# Mutating a minibinder against a Patescibacteria NUDIX hydrolase

The starting design was a 73-residue helical minibinder, modelled against a NUDIX hydrolase from the Patescibacteria group.

Target sequence: MTEDRFTLRASVHIFFMKDKDILLSLRKNISSDGQYSVVAGHLNGGETVTEAIIREAKEEVNVDIDSKDIEMKTVCHSYSKWNGQEFIQFYVICRKWQGELVNNEPDKCGEIKFCPVDSLPDNMVPYIRTAIEKVLSGVKYYEQGWNDDE

Starting binder: GVEDYEEDEVNEFMMQMDNAGLKKEEVKAAYKAGNREEEVKKAVKKMGAVNPEKAEKMLHAILDDLIAEEEAQ

The predicted pose of the binder on its target:
């Protein structure tokens, strides 16, 4: 860093959807092993949000997305009190892609599957369950983790 | 220490503690004042960690670092 300005992390979260079914990804890590999330990743720098979405789709589930098929939906400004870090989280819907969705990261993901949004598994990563609700209800922006009772 | 873990794994672990309703200052205070092994096991159980031994090791490292940072101020 050549300047002493505040920086924060950004991430992209991709809701692959067929009608009312959403693609879930079963996490394999210490903190959320056995919990479902979605295809997601950090911005690497030197790329746009759109480019990160396309890159993560290819890396995690081996599909190609045309940028015109990315529906930019919701931004969350989140704060973790434990690590003191802020995130800008982009949530998008993608209804069209090229290729067959496969689990392309088996050491990080136990399975991928489509689930109806009105019958999500009980073992969802909690912030992802919240994000699905916000996106599908048409919320364009929300904040999470800033207040003690959230 | 905490640097023995991948940064993204530590960050996700901390977010899961937030999501489980574990309050940083309460857990840190209980850890400092009580039986450290027992307090870590309680917190990890509340998180619902699938591999509790690994989670306990990481939480110990995190809490020790937080206490060390506090005492260096």
């Amino acid at each position: 860093m050549t300047e002493d300005r505040f920086t924060l992390r950004a991430s992209v979260h991709i809701f692959f959807m067929k009608d009312k079914d959403i693609l879930l990804s079963l996490r394999k890590n210490i903190s959320s092993d056995g919990q479902y999330s979605v295809v997601a990743g950090h911005l690497n720098g030197g790329e746009t949000v759109t480019e990160a979405i396309i890159r993560e789709a290819k890396e995690e589930v081996n599909v190609d997305i045309d940028s015109k098929d990315i529906e930019m939906k919701t931004v969350c400004h989140s704060y973790s009190k434990w690590n003191g870090q802020e995130f800008i989280q982009f949530y998008v819907i993608c209804r069209k892609w090229q290729g067959e969705l496969v689990n392309n990261e088996p050491d990080k993901c136990g399975e991928i599957k489509f689930c109806p949004v009105d019958s999500l598994p009980d073992n969802m990563v909690p912030y992802i369950r919240t994000a699905i609700e916000k996106v599908l209800s048409g919320v364009k922006y929300y904040e999470q983790g800033w207040n003690d009772d959230e | 220490g905490v640097e023995d873990y991948e940064e993204d794994e530590v960050n996700e672990f901390m977010m899961q503690m937030d999501n489980a309703g574990l309050k940083k200052e309460e857990v840190k205070a209980a850890y400092k004042a009580g039986n450290r092994e027992e307090e870590v096991k309680k917190a990890v159980k509340k998180m619902g960690a699938v591999n509790p031994e690994k989670a306990e090791k990481m939480l110990h490292a995190i809490l020790d670092d937080l206490i060390a940072e506090e005492e260096a101020q």

Binder helix 1 lay across the target, with its acidic residues near target R9 and R27 and its M15 against target Y127. Side chains from binder helices 1, 2 and 4 gathered around W82, on a target loop. All structures and binding effects here were computed, and would need experiments to confirm them.

Each trial made one mutation in the parent sequence, meaning the best binder up to that point.

## Around the target's W82 and D33 loops

The bottom line on D18W was poorer predicted binding. In helix 1, D18 had hydrogen-bonded to target S80 and the K81 backbone while resting against S80 and W82. The variant had no reliable pose, perhaps because an indole was too bulky for this polar spot.

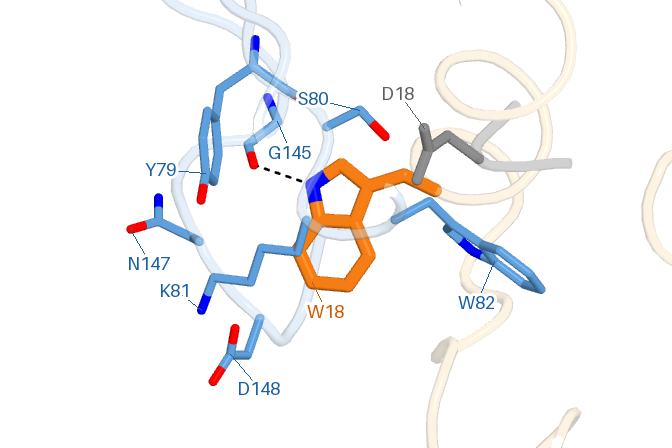
D18W beside target S80, K81 and W82, with the old side chain gray, the new one orange and target residues blue. Dashes in these pictures mark polar contacts in a single prediction; a bond that most other predictions lack is treated as absent in the text.

Next to the parent sequence, V50E was predicted to bind worse. V50, in a binder loop, had leaned on target D33. The mutant could not be placed confidently, and repulsion between neighbouring carboxylates was a plausible cause.

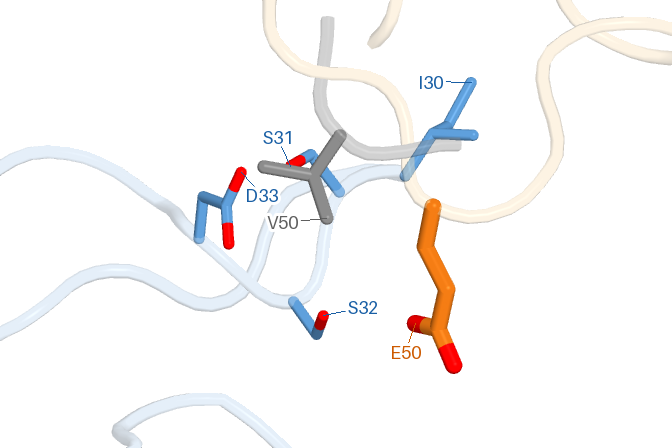
V50E near target S32 and D33.

With L66Q introduced, the computed affinity held about steady, and the mutation was not kept. In helix 4, packing against target W82 gave way to a hydrogen bond with its backbone, so the amide may have replaced what the leucine had supplied.

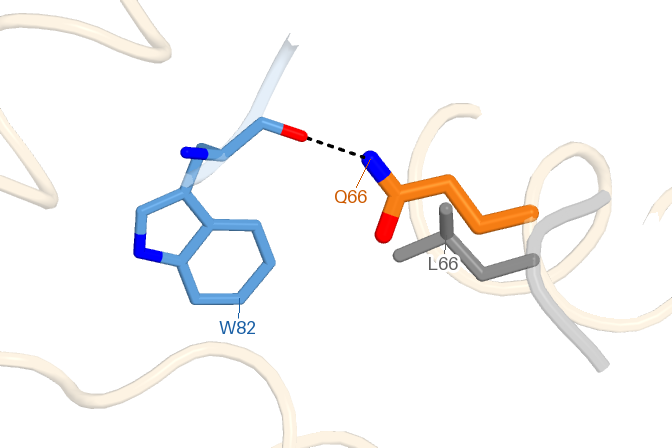
L66Q next to target W82.

## The target-facing side of helix 1

In terms of modelled binding, M15T was a step backward. M15 had packed against target Y127, and the variant gave no dependable pose. Threonine, being short, polar and less comfortable in a helix, probably could not stand in for methionine.

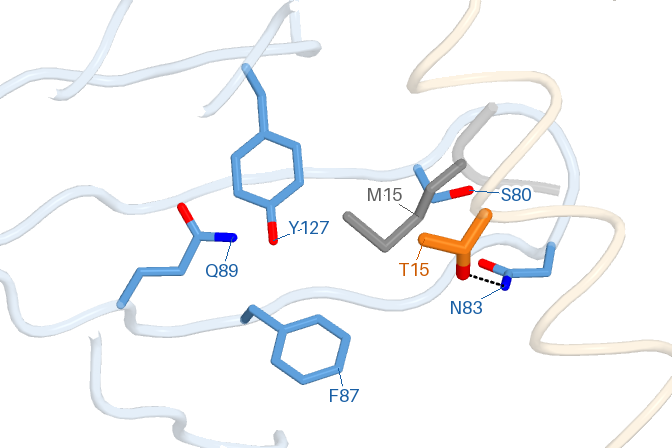
M15T with target F87 and Y127.

The binder bearing D18H was predicted to engage the target less tightly. As with tryptophan, no trustworthy pose replaced the aspartate's bonds to target S80 and K81. Even a smaller ring seemed to fit poorly against this loop.

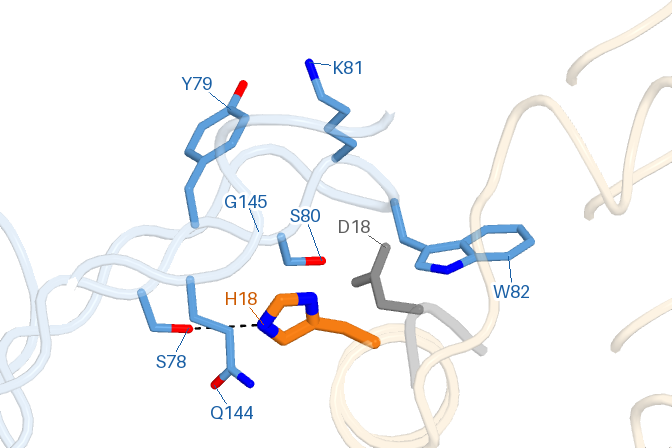
D18H among target S80, K81 and W82.

The E12Q substitution reduced predicted affinity. E12 had formed a salt bridge with target R27, and the variant's placement was uncertain. Glutamine has nearly the same shape, which pointed to the missing charge.

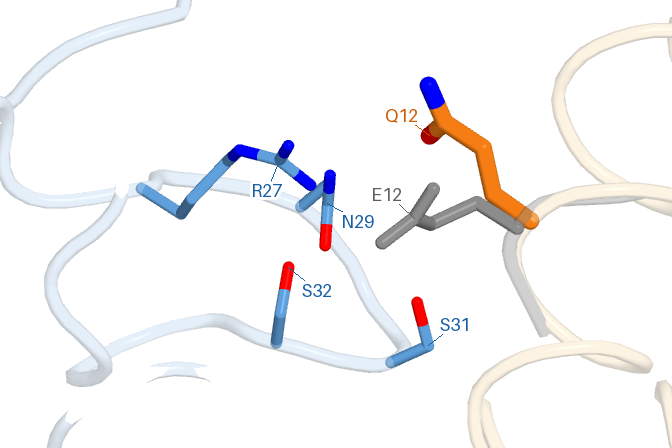
E12Q near target R27 and N29, with the variant laid onto the earlier design's pose.

For N19F, the bottom line was greatly improved predicted binding, and it became the parent sequence. N19 had only grazed target P126 and Y127, whereas phenylalanine packed against both and against Q144. The ring likely covered a partly hydrophobic surface that asparagine had left unused. Elsewhere, binder D8 gained a hydrogen bond to target H42, while binder L59 left target W82.

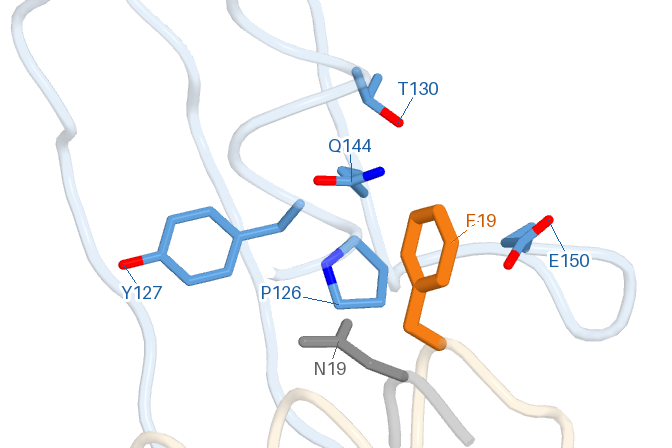
N19F with target P126, Y127 and Q144.

Compared with this new parent, E12N was expected to bind worse. Here E12 only brushed target N29, S31, S32 and Y127, and asparagine brushed just S31. Hydrogen bonds from binder D8 to target H42 and binder Q16 to target Q35 also disappeared. Both neutral replacements had now lost ground, suggesting that the charge mattered, although this parent showed no R27 salt bridge to explain why.

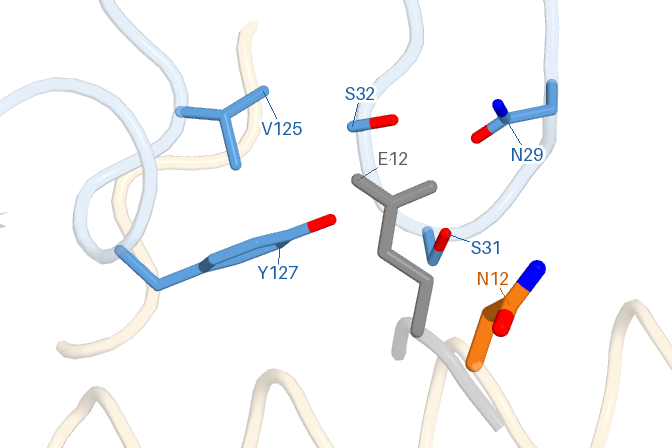
E12N near target N29, S31, S32 and Y127.

## The W82 surroundings and the start of helix 1

With K23D in place, predicted affinity stayed about level, so the parent was retained. This binder loop residue lost its hydrogen bond to the backbone of target D148 and only skimmed W82. Binder K54 also lost a salt bridge to target D33, while N11 gained a backbone hydrogen bond with target N83. The lysine's bond appeared dispensable.

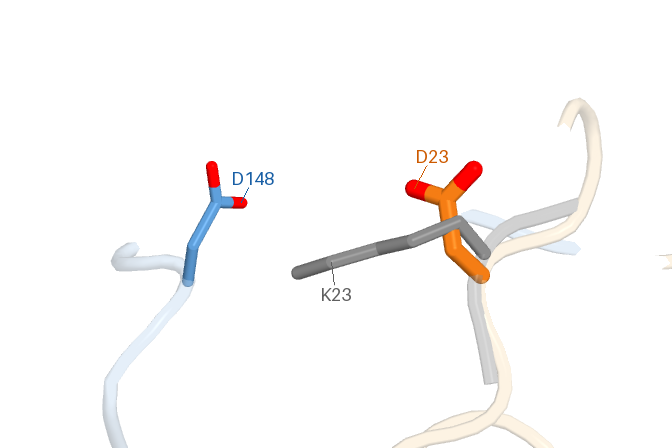
K23D near target D148.

For computed binding, M17Q was a large step backward. M17 in helix 1 had packed against target W82, and the variant had no credible pose. Glutamine is similar in length, so the indole probably needed a nonpolar partner here.

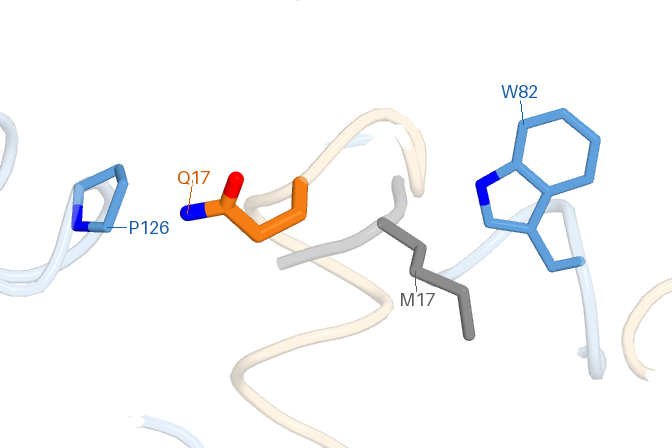
M17Q with target W82 and P126.

The binder carrying D8Y was modelled to hold the target about as tightly as the parent, and was not adopted. D8 had hydrogen-bonded to and packed against target H42, while tyrosine made only glancing contact with H42 and K108. A new hydrogen bond from binder E12 to target Y127 may have offset the loss.

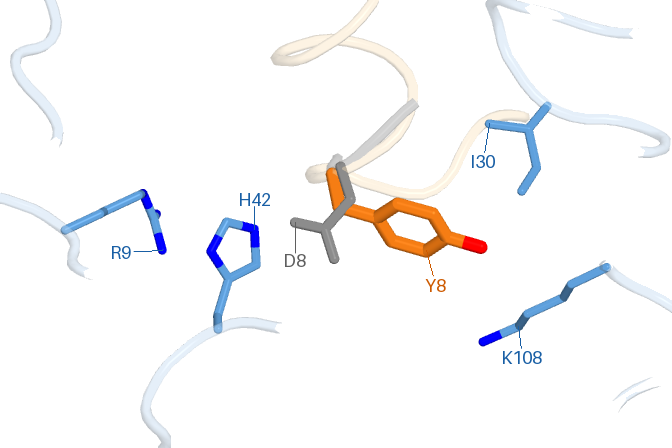
D8Y near target R9, H42 and K108.

## Helix 2 and the middle of helix 1

The K28V substitution enhanced predicted affinity and was carried forward alongside N19F. Neither side chain at this helix 2 position made steady contact with the target. Elsewhere, binder E9 gained hydrogen bonds to target S31, N11 exchanged a bond to target Q85 for packing on F87, and D18 let go of target W82. An indirect effect on how the helices sat was possible, but the contacts did not establish the cause.

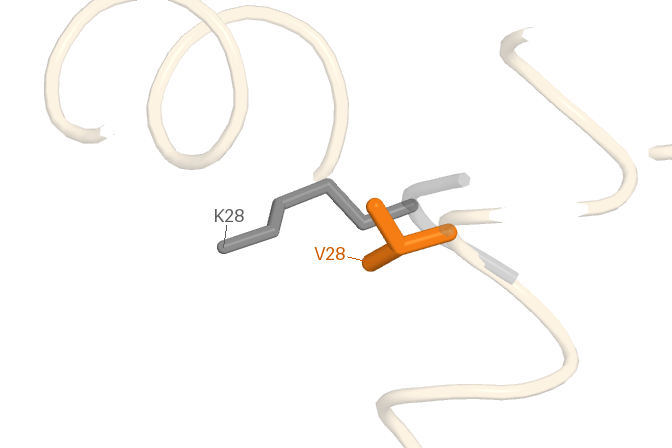
K28V, with no target residue close enough to draw.

N11Y came out with poorer predicted binding. N11 had hydrogen-bonded to target N83 and packed on F87, while tyrosine bonded to S78 and packed on Q85 and F87. However, binder E9, E12 and M15 lost contacts with target S31, Y127 and F87, respectively. The ring may have made room for itself at its neighbours' expense.

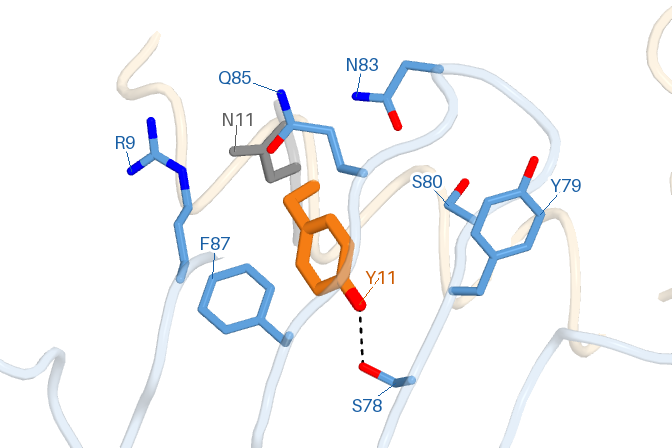
N11Y among target S78, N83, Q85 and F87.

Next to the parent sequence, M17G was predicted to bind far worse. Glycine removed the side chain that had lain against target W82, and no convincing pose emerged. It may also have loosened helix 1, but the similar result with glutamine suggested that hydrophobic packing was the common loss.

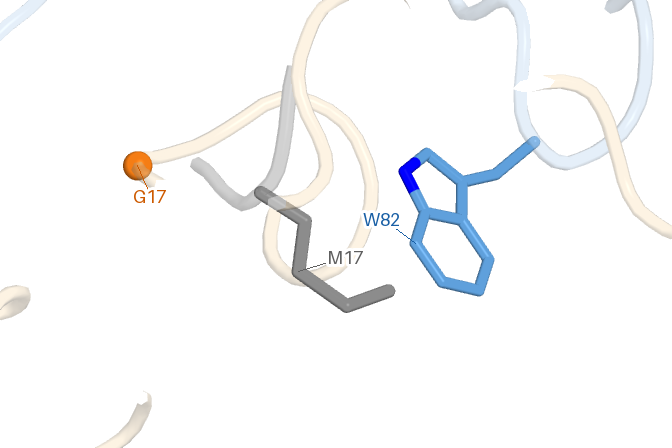
M17G beside target W82, with the variant laid onto the earlier design's pose.

With D18N introduced, the computed affinity rose, and this variant became the parent sequence. Aspartate had bonded to target S80 and the K81 backbone. Asparagine bonded to the backbones of Y79, K81 and G145 and packed against S80 and K81. Its amide can donate hydrogen bonds to backbone carbonyls, which a carboxylate cannot, and it adds almost no bulk, unlike the rings tried earlier. New hydrogen bonds also joined the binder's M14 backbone to target S80 and its Q16 to target S32.

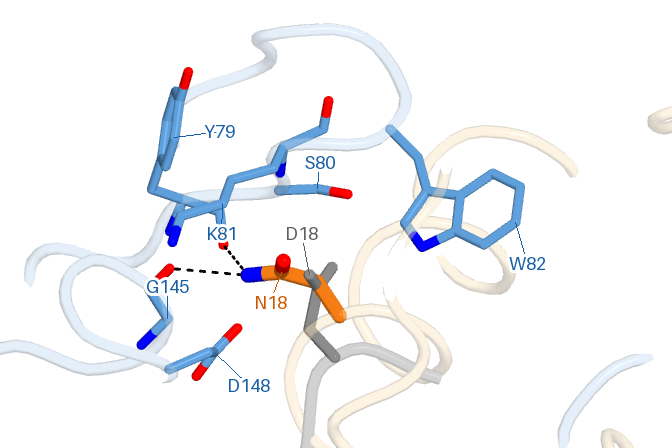
D18N with target Y79, S80, K81 and G145.

In terms of predicted binding, F19T was a major step backward. F19 by now packed against target S78, Y127, Q144 and G145, and threonine kept only Q144. Together with the original asparagine, this suggested that small polar side chains left the patch underfilled.

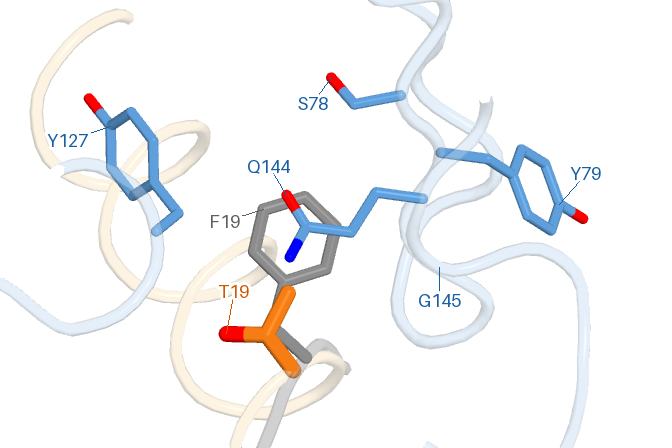
F19T with target S78, Y127, Q144 and G145.

## The loops on either side of the interface

The binder bearing G48D was expected to engage the target less tightly. The backbone of G48, in a binder loop, had hydrogen-bonded to target Q35, which the aspartate hardly reached. The loop may have needed a conformation that comes more easily to glycine.

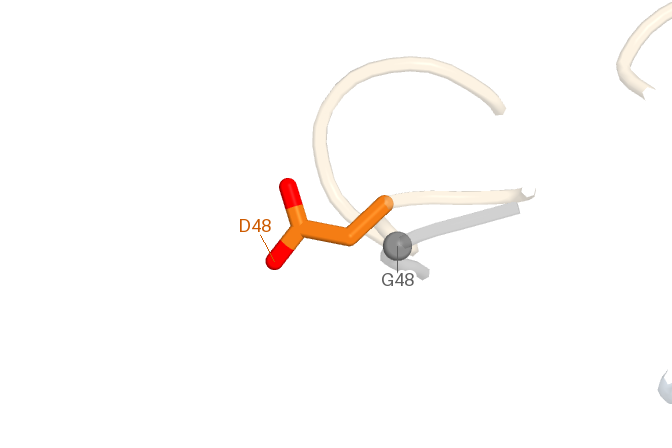
G48D, with no target residue near enough to be shown.

The V27M substitution was roughly neutral for predicted affinity and was not kept. Both side chains packed against target W82 from helix 2, so this position seemed to tolerate a longer hydrophobe without benefiting from it.

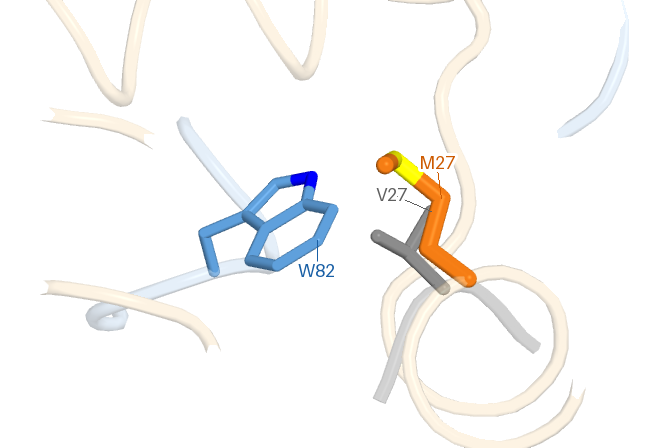
V27M against target W82.

For N18Q, the bottom line was weaker predicted binding. Glutamine kept asparagine's hydrogen bonds to the target Y79, K81 and G145 backbones, along with its packing. However, the bonds from binder M14 to target S80 and binder Q16 to target S32 were lost. The extra methylene may have nudged helix 1 out of place, consistent with a site that had little spare room.

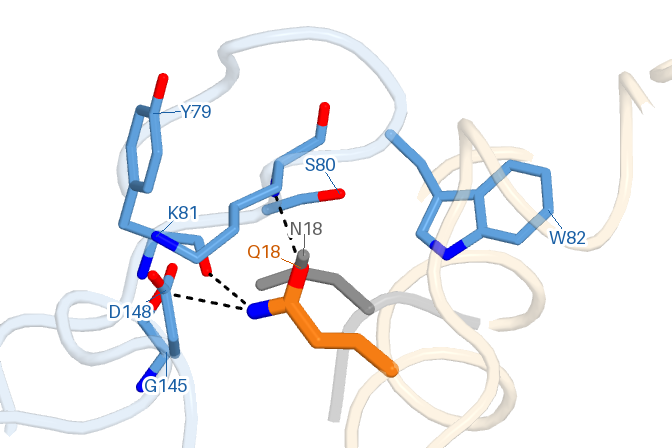
N18Q with target Y79, S80, K81 and G145.

## The whole interface

The best design was D18N+N19F+K28V. It was predicted to bind far better than the starting design, and its interface was modelled with confidence.

Final binder: GVEDYEEDEVNEFMMQMNFAGLKKEEVVAAYKAGNREEEVKKAVKKMGAVNPEKAEKMLHAILDDLIAEEEAQ

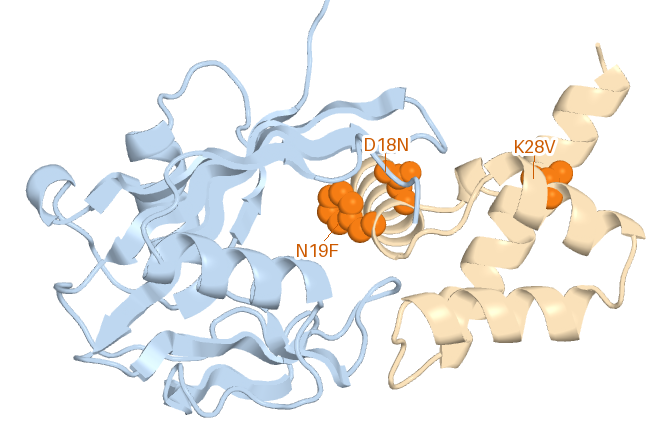
The final complex, with the target pale blue, the binder pale orange and the side chains that differ from the start as orange spheres.

The predictions favored a mostly nonpolar cradle around target W82, with methionine at binder position 17 and some latitude at 27 and 66. Along the same helix as M17, they favored methionine at 15 against target F87 and Y127, and a large hydrophobic ring at 19 against target Y127 and Q144. At position 18, compact asparagine best suited the target backbone around Y79, K81 and G145.

Beyond that centre, the models preferred asparagine at binder position 11, glutamate at 12, glycine at 48 and, for unclear reasons, valine at 28. Positions 8 and 23 tolerated the changes tried. The predictions argued against rings or extra length at 18, tyrosine at 11, small polar residues at 15 or 19, glutamine or glycine at 17, and an acidic residue at 50 beside target D33.